User: The target is nucleoside diphosphate kinase regulator from Massilia, and the binder is a nanobody.
Target sequence: MTHKLPRIFVSSTDFERLMARLRALPIADADRLQGLADELDRADVRDCRAMPADVVMMGSTVTFAIGTGADLTLTLVYPDEMDGQADRISVFAPVGSALLGLPVGARIEWPRPDGLTQLITIKQVS
Starting nanobody, the first working design: QVQLVESGGGLVQVGGSLRLSCVVSGSISSNNEIGWYRQAPGKRREMVADIDIANLPYYAGSVKGRFTISRDNAKKTSYLQMNNVKPEDTGVYYCRLEGDTDYWGQGTQVTVSS

Co-folded model of the target and the binder:
């Protein structure tokens, strides 16, 4: 029972494309991405015309902070759109998965490699 | 294609220092989390140090104060500075890059001798 994670908003187009990519994964990768699959299963899926403003969508450029770190500005893309550019992050990367579907002002607890947690804060979406 | 190549391993005396390097090549941004793991014979691979995409470092308790992780994004390289090494630091050290999938290097052997 995961009561700390907010329900995410996902457009119907993004939902279909994300689920298709998740279903096509080898088993080893699918286990790693179970968290994202679970978030999508409980997401508030809406037609793109009904999506809230300022919510992170596929293709959004997001400004966010991790813990006390400096702000980062990255564009959320599908894995096949990664091409080495410094300003892109894959939705299948752990931080990319955490950003999807959250509005500006959202804060989400993020696991650290040492077993503690820290906070991701969404500051701008465009 | 992403590849990780570790270097700098070898024999080091107890109390000595060693610097490991991990060079990342291929079509991947420098925004990914990169870390160092180690595995001693008969043991599970364990996290040693990690640096997140905001450049904040994290350490296992067993190495805190002795090891320092850093990265040079221009060179796509991560470093693990190992100071005051102990026999229990012996093992194969792997770098890991956390992207759309996990990328691992082939490892570099560190052997601490008394």
């Amino acid at each position: 029972m995961t009561h700390k994670l907010p329900r995410i908003f996902v457009s119907s187009t993004d939902f279909e494309r994300l689920m298709a990519r998740l279903r096509a994964l080898p088993i080893a990768d699918a286990d790693r991405l179970q968290g994202l699959a679970d978030e999508l299963d409980r997401a508030d899926v809406r037609d793109c015309r009904a999506m809230p403003a300022d919510v992170v969508m596929m293709g959004s450029t997001v400004t966010f902070a991790i813990g006390t770190g400096a702000d980062l500005t990255l564009t959320l893309v599908y894995p096949d759109e990664m091409d080495g550019q410094a300003d892109r992050i894959s939705v299948f990367a752990p931080v990319g998965s955490a950003l999807l579907g959250l509005p500006v002002g959202a804060r989400i607890e993020w696991p650290r490699p040492d077993g503690l947690t820290q906070l991701i804060t969404i500051k701008q979406v465009s | 294609q992403v590849q990780l190549v570790e270097s700098g391993g070898g024999l080091v005396q107890v109390g000595g220092s060693l610097r490991l390097s991990c060079v990342v090549s291929g079509s991947i941004s420098s925004n990914n989390e990169i870390g160092w793991y180690r595995q001693a014979p008969g043991k599970r691979r364990e996290m040693v140090a990690d640096i997140d995409i905001a450049n904040l470092p994290y350490y296992a308790g067993s190495v805190k104060g002795r090891f320092t992780i850093s990265r040079d994004n221009a060179k796509k390289t991560s470093y693990l500075q190992m100071n005051n090494v102990k026999p229990e630091d012996t093992g194969v050290y792997y770098c890991r890059l956390e992207g759309d999938t996990d990328y691992w290097g082939q490892g570099t052997q560190v052997t601490v001798s008394s």
The structures are computer models, and every effect on binding is a computed judgement from how a structure prediction model scored the interface, not a measurement. Y59 sits in the binder's CDR2, counting straight along the chain. What is Y59K predicted to do to binding?

Reply: Y59 has no steady contact with the target in the working design. The change is predicted to weaken binding, so Y59 stays. The model doesn't settle on a placement for K59, so the contacts don't explain the result. Perhaps swapping an aromatic ring for a charged chain disturbs the loop itself.

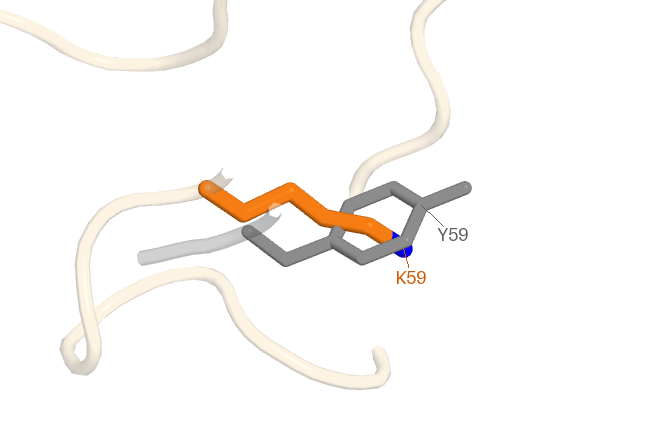
Y59K in close-up, with the old side chain in gray and the new one in orange; target residues would be blue, but none is close enough to be drawn. These views use one predicted model apiece and draw its polar contacts as dashes; a bond that most other predictions lack is treated as absent in the text.

User: Next, a candidate with two CDR2 changes, L56Y and Y58H. L56 lightly touches the target's I66, T68, G69 and Q118, while Y58 packs against R112 and hydrogen-bonds to Q118. Could the pair weaken the interaction with the target?

Reply: Yes, the prediction is that it weakens it, and the working design is unchanged. Neither new side chain is placed with confidence, so there are no new contacts to rely on. One possible reason is that histidine offers R112 a smaller, more polar surface than tyrosine, but the two changes can't be separated here.

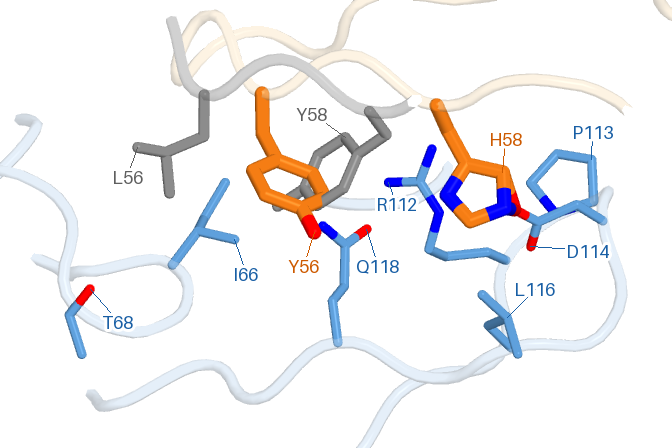
L56Y and Y58H beside the target's I66, T68, R112 and Q118.

User: Take I28L in CDR1 together with Y58W in CDR2. I28 only grazes the target's G84, and Y58 has the R112 and Q118 contacts just described. What is your best estimate: does the pair strengthen, weaken or preserve binding?

Reply: Weakens, by this computed estimate, so both original residues stay. The model is unsure where L28 and W58 go. Tryptophan is aromatic but bulkier than tyrosine, so it may not fit the same space. That is only an inference, since I28L came along with it.

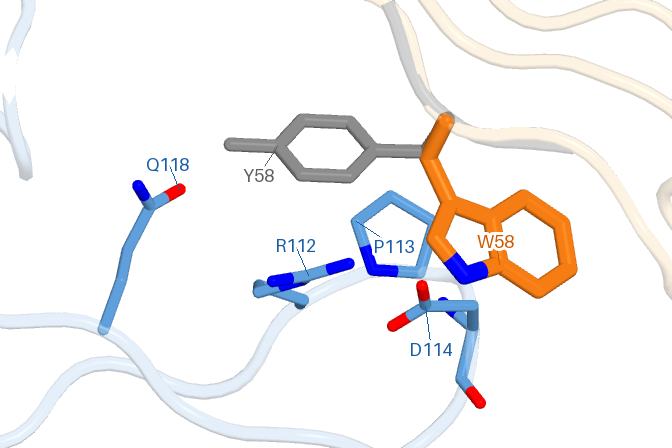
Y58W, laid onto the earlier design's pose, near the target's R112, P113, D114 and Q118.

User: Now Y58D on its own, replacing the tyrosine that packs on the target's R112 and bonds to Q118. Can it be regarded as beneficial for engaging the target?

Reply: No, it is predicted to be detrimental, and Y58 remains. An aspartate might be expected to attract the positively charged R112, yet the model finds no dependable position for D58. A likely reason is that a short, charged side chain gives up the broad surface tyrosine lays against R112.

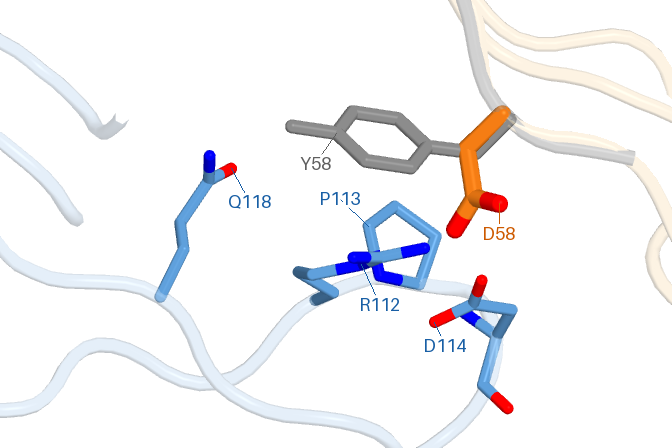
Y58D, laid onto the earlier design's pose, with the target's R112, P113, D114 and Q118.

User: Elsewhere in CDR2, A54 makes light contact with the target's I66, G69 and L72. What is A54N expected to do to binding?

Reply: It is expected to weaken it, so the alanine is kept. N54 has no reliable placement in the model. The probable problem is polarity: I66 and L72 are greasy, and asparagine brings a larger, polar side chain to them.

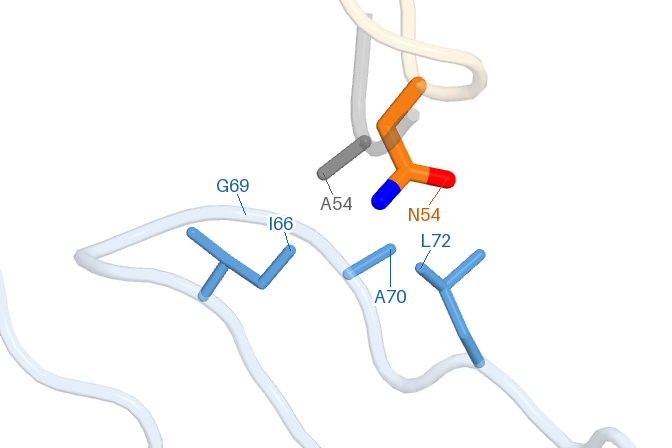
A54N, laid onto the earlier design's pose, near the target's I66, G69, A70 and L72.

User: And A54G, which trims the same alanine to nothing? Could that weaken the interaction?

Reply: Unlikely; binding is predicted to stay similar. With no gain, the working design keeps A54. G54 still brushes I66 and L72 but no longer G69. Nearby, the binder's I53 picks up I89 and gives up F64, I66 and L72. Glycine adds no polar group to this greasy area, which may be why it is tolerated where asparagine is not.

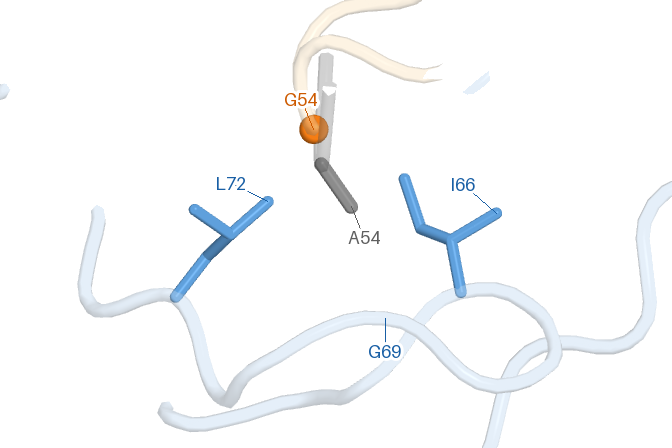
A54G beside the target's I66, G69 and L72.

User: I53, also in CDR2, packs against four apolar target residues: F64, I66, L72 and V95. Would you estimate that I53F strengthens, weakens or preserves binding?

Reply: Weakens, according to the prediction, and I53 stays. The model has no settled position for F53. Phenylalanine is just as greasy as isoleucine, so size and shape are the likelier trouble: a flat ring may not fit where a compact, branched chain does.

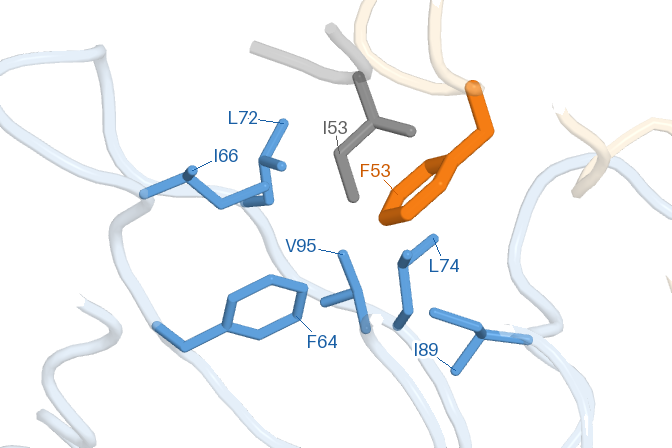
I53F among the target's F64, I66, L72, L74, I89 and V95.

User: Consider Y58F in CDR2 with G99S in CDR3. Y58 packs on the target's R112 and hydrogen-bonds to Q118; G99 lightly touches R32, F92, A93 and P94. Can this candidate be regarded as beneficial?

Reply: No, it is predicted to be inconsequential, so neither change is carried forward. F58 still packs on R112 but has no hydroxyl to bond with Q118, and S99 touches the same four residues as G99 did. The simplest inference is that the ring's packing matters more than the Q118 bond.

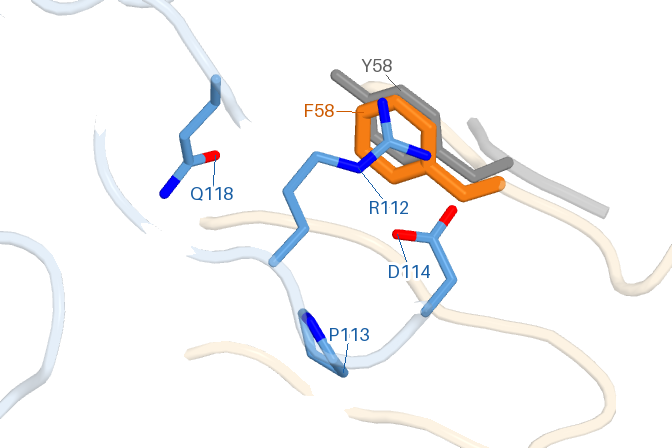
Y58F near the target's R112, P113, D114 and Q118.

User: What does G99D alone do to binding, given that G99 only brushes R32, F92, A93 and P94 on the target?

Reply: Nothing notable is predicted; binding holds steady and G99 stays. D99 brushes the same four residues. Around it, the binder's D100 gains packing on S90 while T101 loses its hydrogen bond to D29. The site is probably loose enough to accept a small side chain, even a charged one.

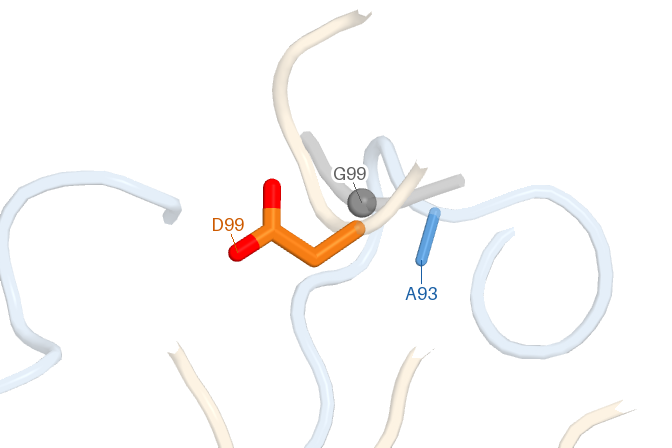
G99D in close-up, with the target's A93.

User: Now a pair in two loops: S29H in CDR1 and T101Y in CDR3. S29 lightly touches the target's M82, G84, Q85, A86 and R88, and T101 hydrogen-bonds to D29 and R32. Could these changes weaken the interaction?

Reply: Unlikely; the prediction is a large strengthening, and both changes enter the working design. H29 now packs on M82, and Y101 packs on L25, D29 and F92. Two small polar residues have become larger aromatic ones, which probably cover more of the target's surface. How much each contributes isn't known.

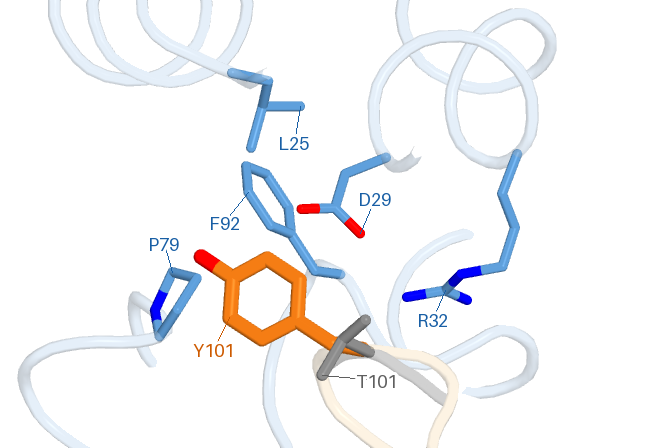
T101Y beside the target's L25, D29, R32, P79 and F92.

User: With H29 and Y101 in place, Y58 packs on the target's R112 and P113 and bonds to Q118. What is your best estimate for Y58Q: stronger, weaker or preserved binding?

Reply: Weaker, by this estimate, so Y58 stays. Q58 keeps R112 but loses P113 and the Q118 bond. The neighbors shift too: the binder's D50 forms a salt bridge with R112 and D100 packs on P79, while M47 lets go of P113. Since F58 was tolerated without the Q118 bond, the lost apolar surface is the likelier cost.

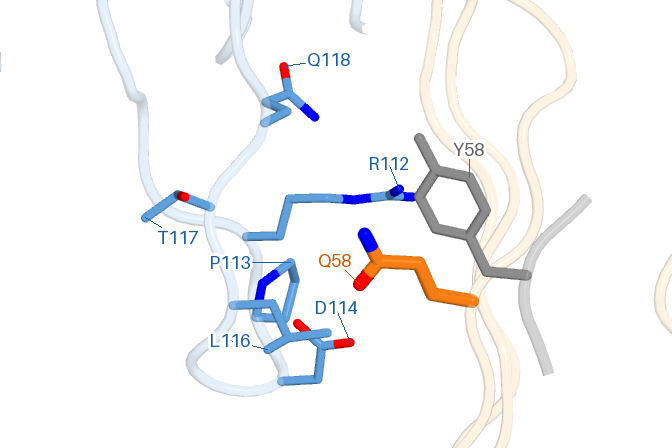
Y58Q near the target's R112, P113, D114, L116, T117 and Q118.

User: In CDR3, D100 hydrogen-bonds to the target's R32 through its own backbone. Can D100S be regarded as beneficial for engagement?

Reply: Yes, it is predicted to be beneficial, and S100 joins the working design. The backbone bond to R32 remains, S100 also packs on P79 and hydrogen-bonds to S90, and its neighbor Y101 gains packing on P79. A small, uncharged side chain that can still hydrogen-bond seems to suit this spot.

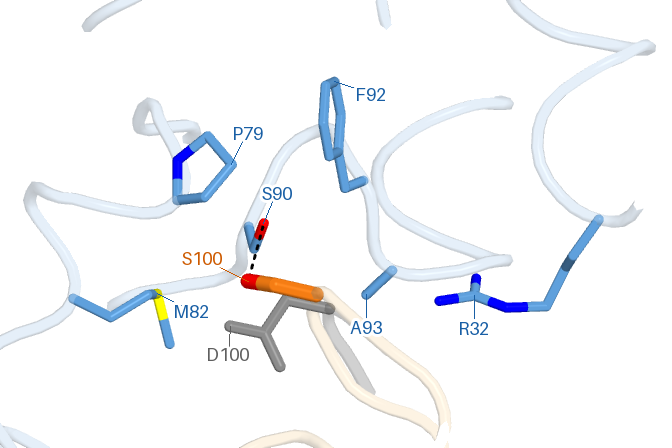
D100S with the target's R32, P79, M82, S90, F92 and A93.

User: Here is a triple: H29S in CDR1, with Y101R and D102E in CDR3. H29 packs on the target's M82 and D83, Y101 on L25, D29, P79 and F92, and D102 packs on R32 and forms a salt bridge with it. What do the three do to binding?

Reply: Together they are predicted to weaken it, and all three are dropped. S29 and R101 are left with only light contacts, R101's being to D29 and R32. E102 still packs on R32, but its salt bridge is no longer seen. The binder's S30 and N31 also lose A86 and I89. Losing the aromatic packing of Y101 is a plausible cause, though the changes aren't separated.

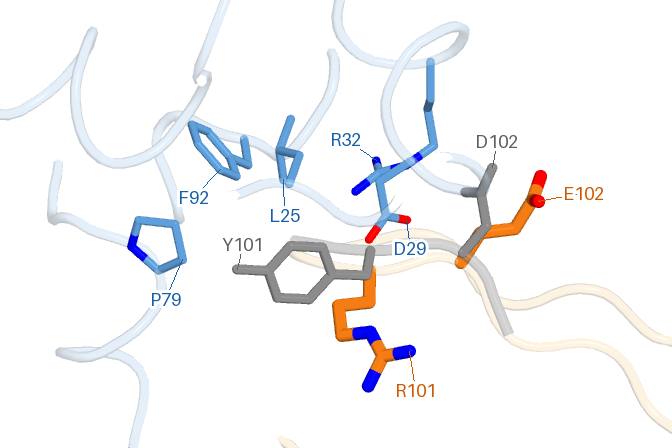
Y101R and D102E around the target's L25, D29, R32, P79 and F92.

User: Another triple: S30T in CDR1, E98A and S100R in CDR3. S30 packs on the target's A86, E98 on R32 and P94, and S100 has its R32, P79 and S90 contacts. Could this weaken the interaction?

Reply: Yes, and by a large margin in the prediction, so none is kept. Several contacts actually grow: T30 adds a hydrogen bond to the backbone of Q85, and R100 reaches M82 and the backbone of P79. But A98 loses R32, and R100 loses the S90 bond. One possible reason is charge, as the binder gives up a negative group and adds a positive one near the positive R32. The set doesn't show which change matters most.

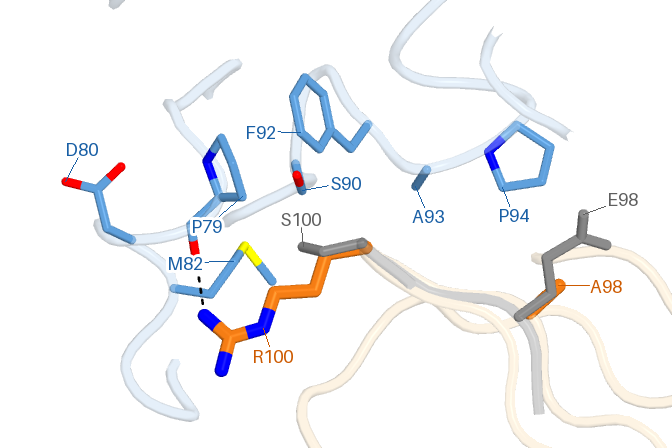
E98A and S100R near the target's P79, D80, M82, S90, F92, A93 and P94.

User: Try S30R in CDR1, Y58Q in CDR2 and E98W in CDR3. At this stage S30 packs on the target's A86, Y58 on R112, and E98 on R32 and P94. Does the trio strengthen, weaken or preserve binding, as best you can estimate?

Reply: It weakens binding greatly, by this estimate, and the working design stands. The contacts don't explain so large a drop: R30 keeps A86, Q58 packs on R112 and hydrogen-bonds to it, and W98 keeps R32 and P94 while adding P113. Y58Q was already predicted to be weaker alone, so it probably contributes, but the rest can't be assigned.

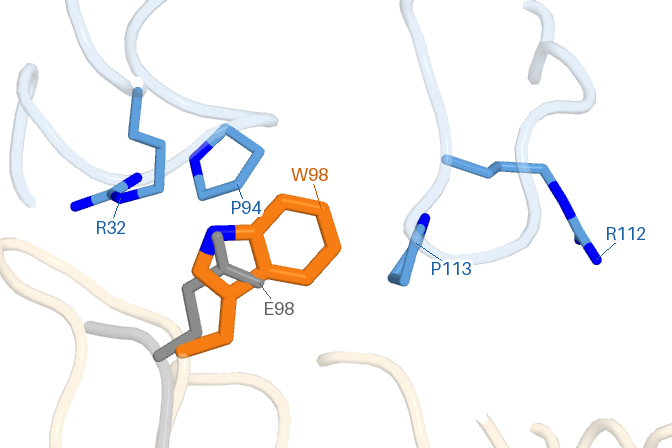
E98W beside the target's R32, P94, R112 and P113.

User: Next are three CDR3 changes: E98Q, S100Y and D102H. E98 packs on the target's R32 and P94, S100 bonds to R32 and S90 and packs on P79, and D102 holds its salt bridge with R32. Can the set be regarded as beneficial?

Reply: No, it is predicted to be strongly detrimental, and all three original residues stay. The model can't place any of the new side chains reliably. The set removes two negative charges that sit near R32, a reasonable suspect, though S100Y could matter just as much.

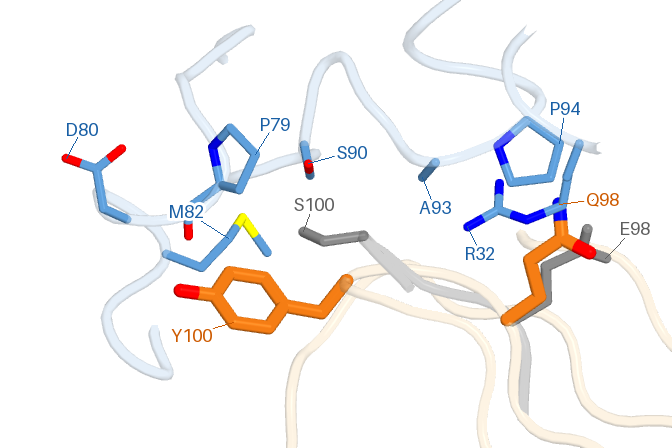
E98Q and S100Y, laid onto the earlier design's pose, near the target's R32, P79, M82, S90 and P94.

User: In CDR1, take S27L, N32Y and E33D together. S27 and N32 have no steady target contact, and E33 lightly touches P94, V95, P113 and Q118. What do they do to binding?

Reply: They are predicted to strengthen it, and all three are carried forward. The direct contacts don't explain why: L27 and Y32 still touch nothing steadily, and D33 only brushes P94. Nearby, the binder's I28 now packs on D83 and G84, and A54 on I66, while S30 loses A86 and N31 loses I89. Perhaps the changes help CDR1 hold its shape, but no single one can be credited.

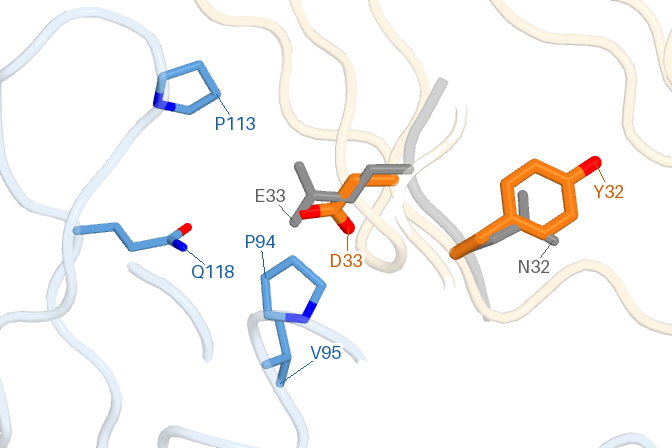
N32Y and E33D with the target's P94, V95, P113 and Q118.

User: Now D52L and I53F in CDR2 with Y101Q in CDR3. D52 lightly touches the target's I66 and Q118, I53 packs on L72 and V95, and Y101 on L25, P79 and F92. Could this weaken the interaction?

Reply: Yes, a large weakening is predicted, and the working design is unchanged. L52 packs on W110, and F53 reaches L72, L74, I89 and V95, so CDR2 gains contacts. In CDR3, Q101 only grazes P26, D29 and R32, and S100 loses its backbone bond to R32. Losing the aromatic ring at 101 may be costly, and I53F was already unfavorable alone, but the shares are unknown.

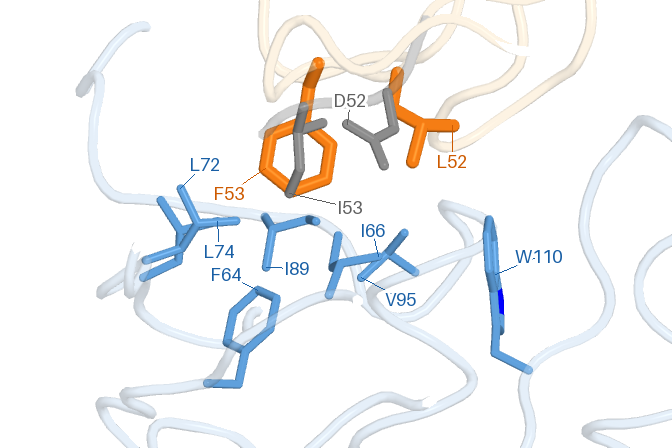
D52L and I53F among the target's F64, I66, L72, L74, I89, V95 and W110.

User: Back to Y58, which packs on the target's R112 and bonds to Q118. Would Y58V strengthen, weaken or preserve binding, by your best estimate?

Reply: Preserve it, by this estimate, so the tyrosine stays. V58 packs on R112 and P113 without the Q118 bond. Elsewhere, the binder's D102 comes near the like-charged D29, and I28 loses D83. Valine is smaller than tyrosine but still apolar, which is probably enough here.

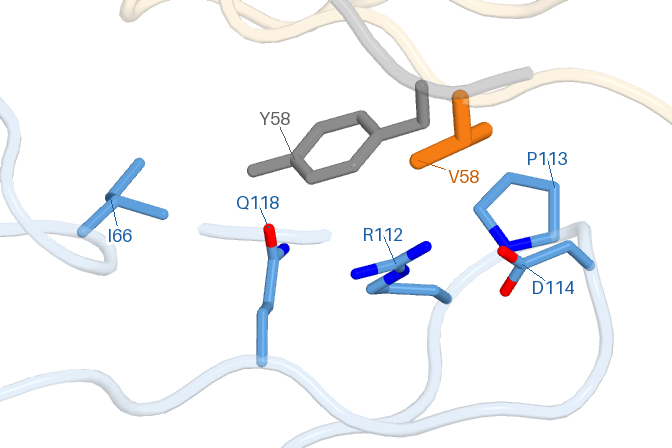
Y58V near the target's I66, R112, P113, D114 and Q118.

User: Which design comes out best overall, and what does this target want from a binder?

Reply: The best is the working design carrying S27L, S29H, N32Y, E33D, D100S and T101Y, predicted to bind far better than the start.
Final nanobody: QVQLVESGGGLVQVGGSLRLSCVVSGLIHSNYDIGWYRQAPGKRREMVADIDIANLPYYAGSVKGRFTISRDNAKKTSYLQMNNVKPEDTGVYYCRLEGSYDYWGQGTQVTVSS

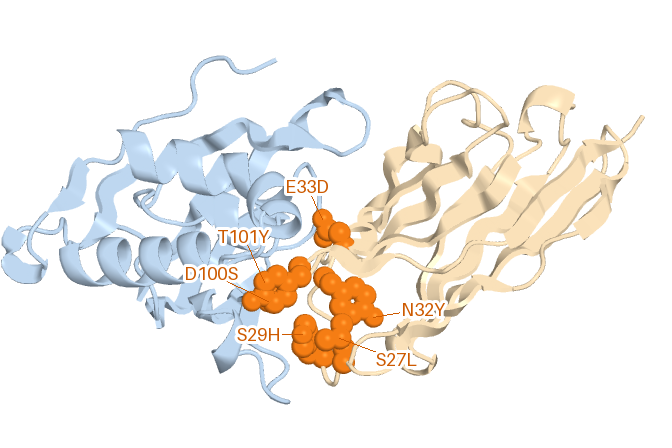
The whole final complex, with the target in pale blue, the binder in pale orange and the side chains that differ from the start as orange spheres.

User: And the lessons, position by position?

Reply: In CDR3, the predictions favor an aromatic residue at 101, where Y101 packs on the target's L25, P79 and F92; arginine and glutamine there came only in losing sets. Position 100 favors a small serine that bonds to S90, and the larger arginine and tyrosine also appeared only in losing sets. Keeping acids at 98 and 102, near the target's R32, looks prudent, though no change at either was tested alone. Position 99 is tolerant.

In CDR2, position 58 wants an apolar surface against R112. Tyrosine, phenylalanine and valine score alike, while aspartate and glutamine lose; histidine and tryptophan lost only in pairs. Position 53 favors isoleucine over phenylalanine against L72 and V95, and position 54 should stay small and free of polar groups.

In CDR1, H29 on M82 came with a large predicted gain, but one shared with Y101. L27, Y32 and D33 helped as a group, with little direct contact to explain it. Above all, extra contacts alone are a poor guide: several candidates gained some and were still predicted to bind far worse.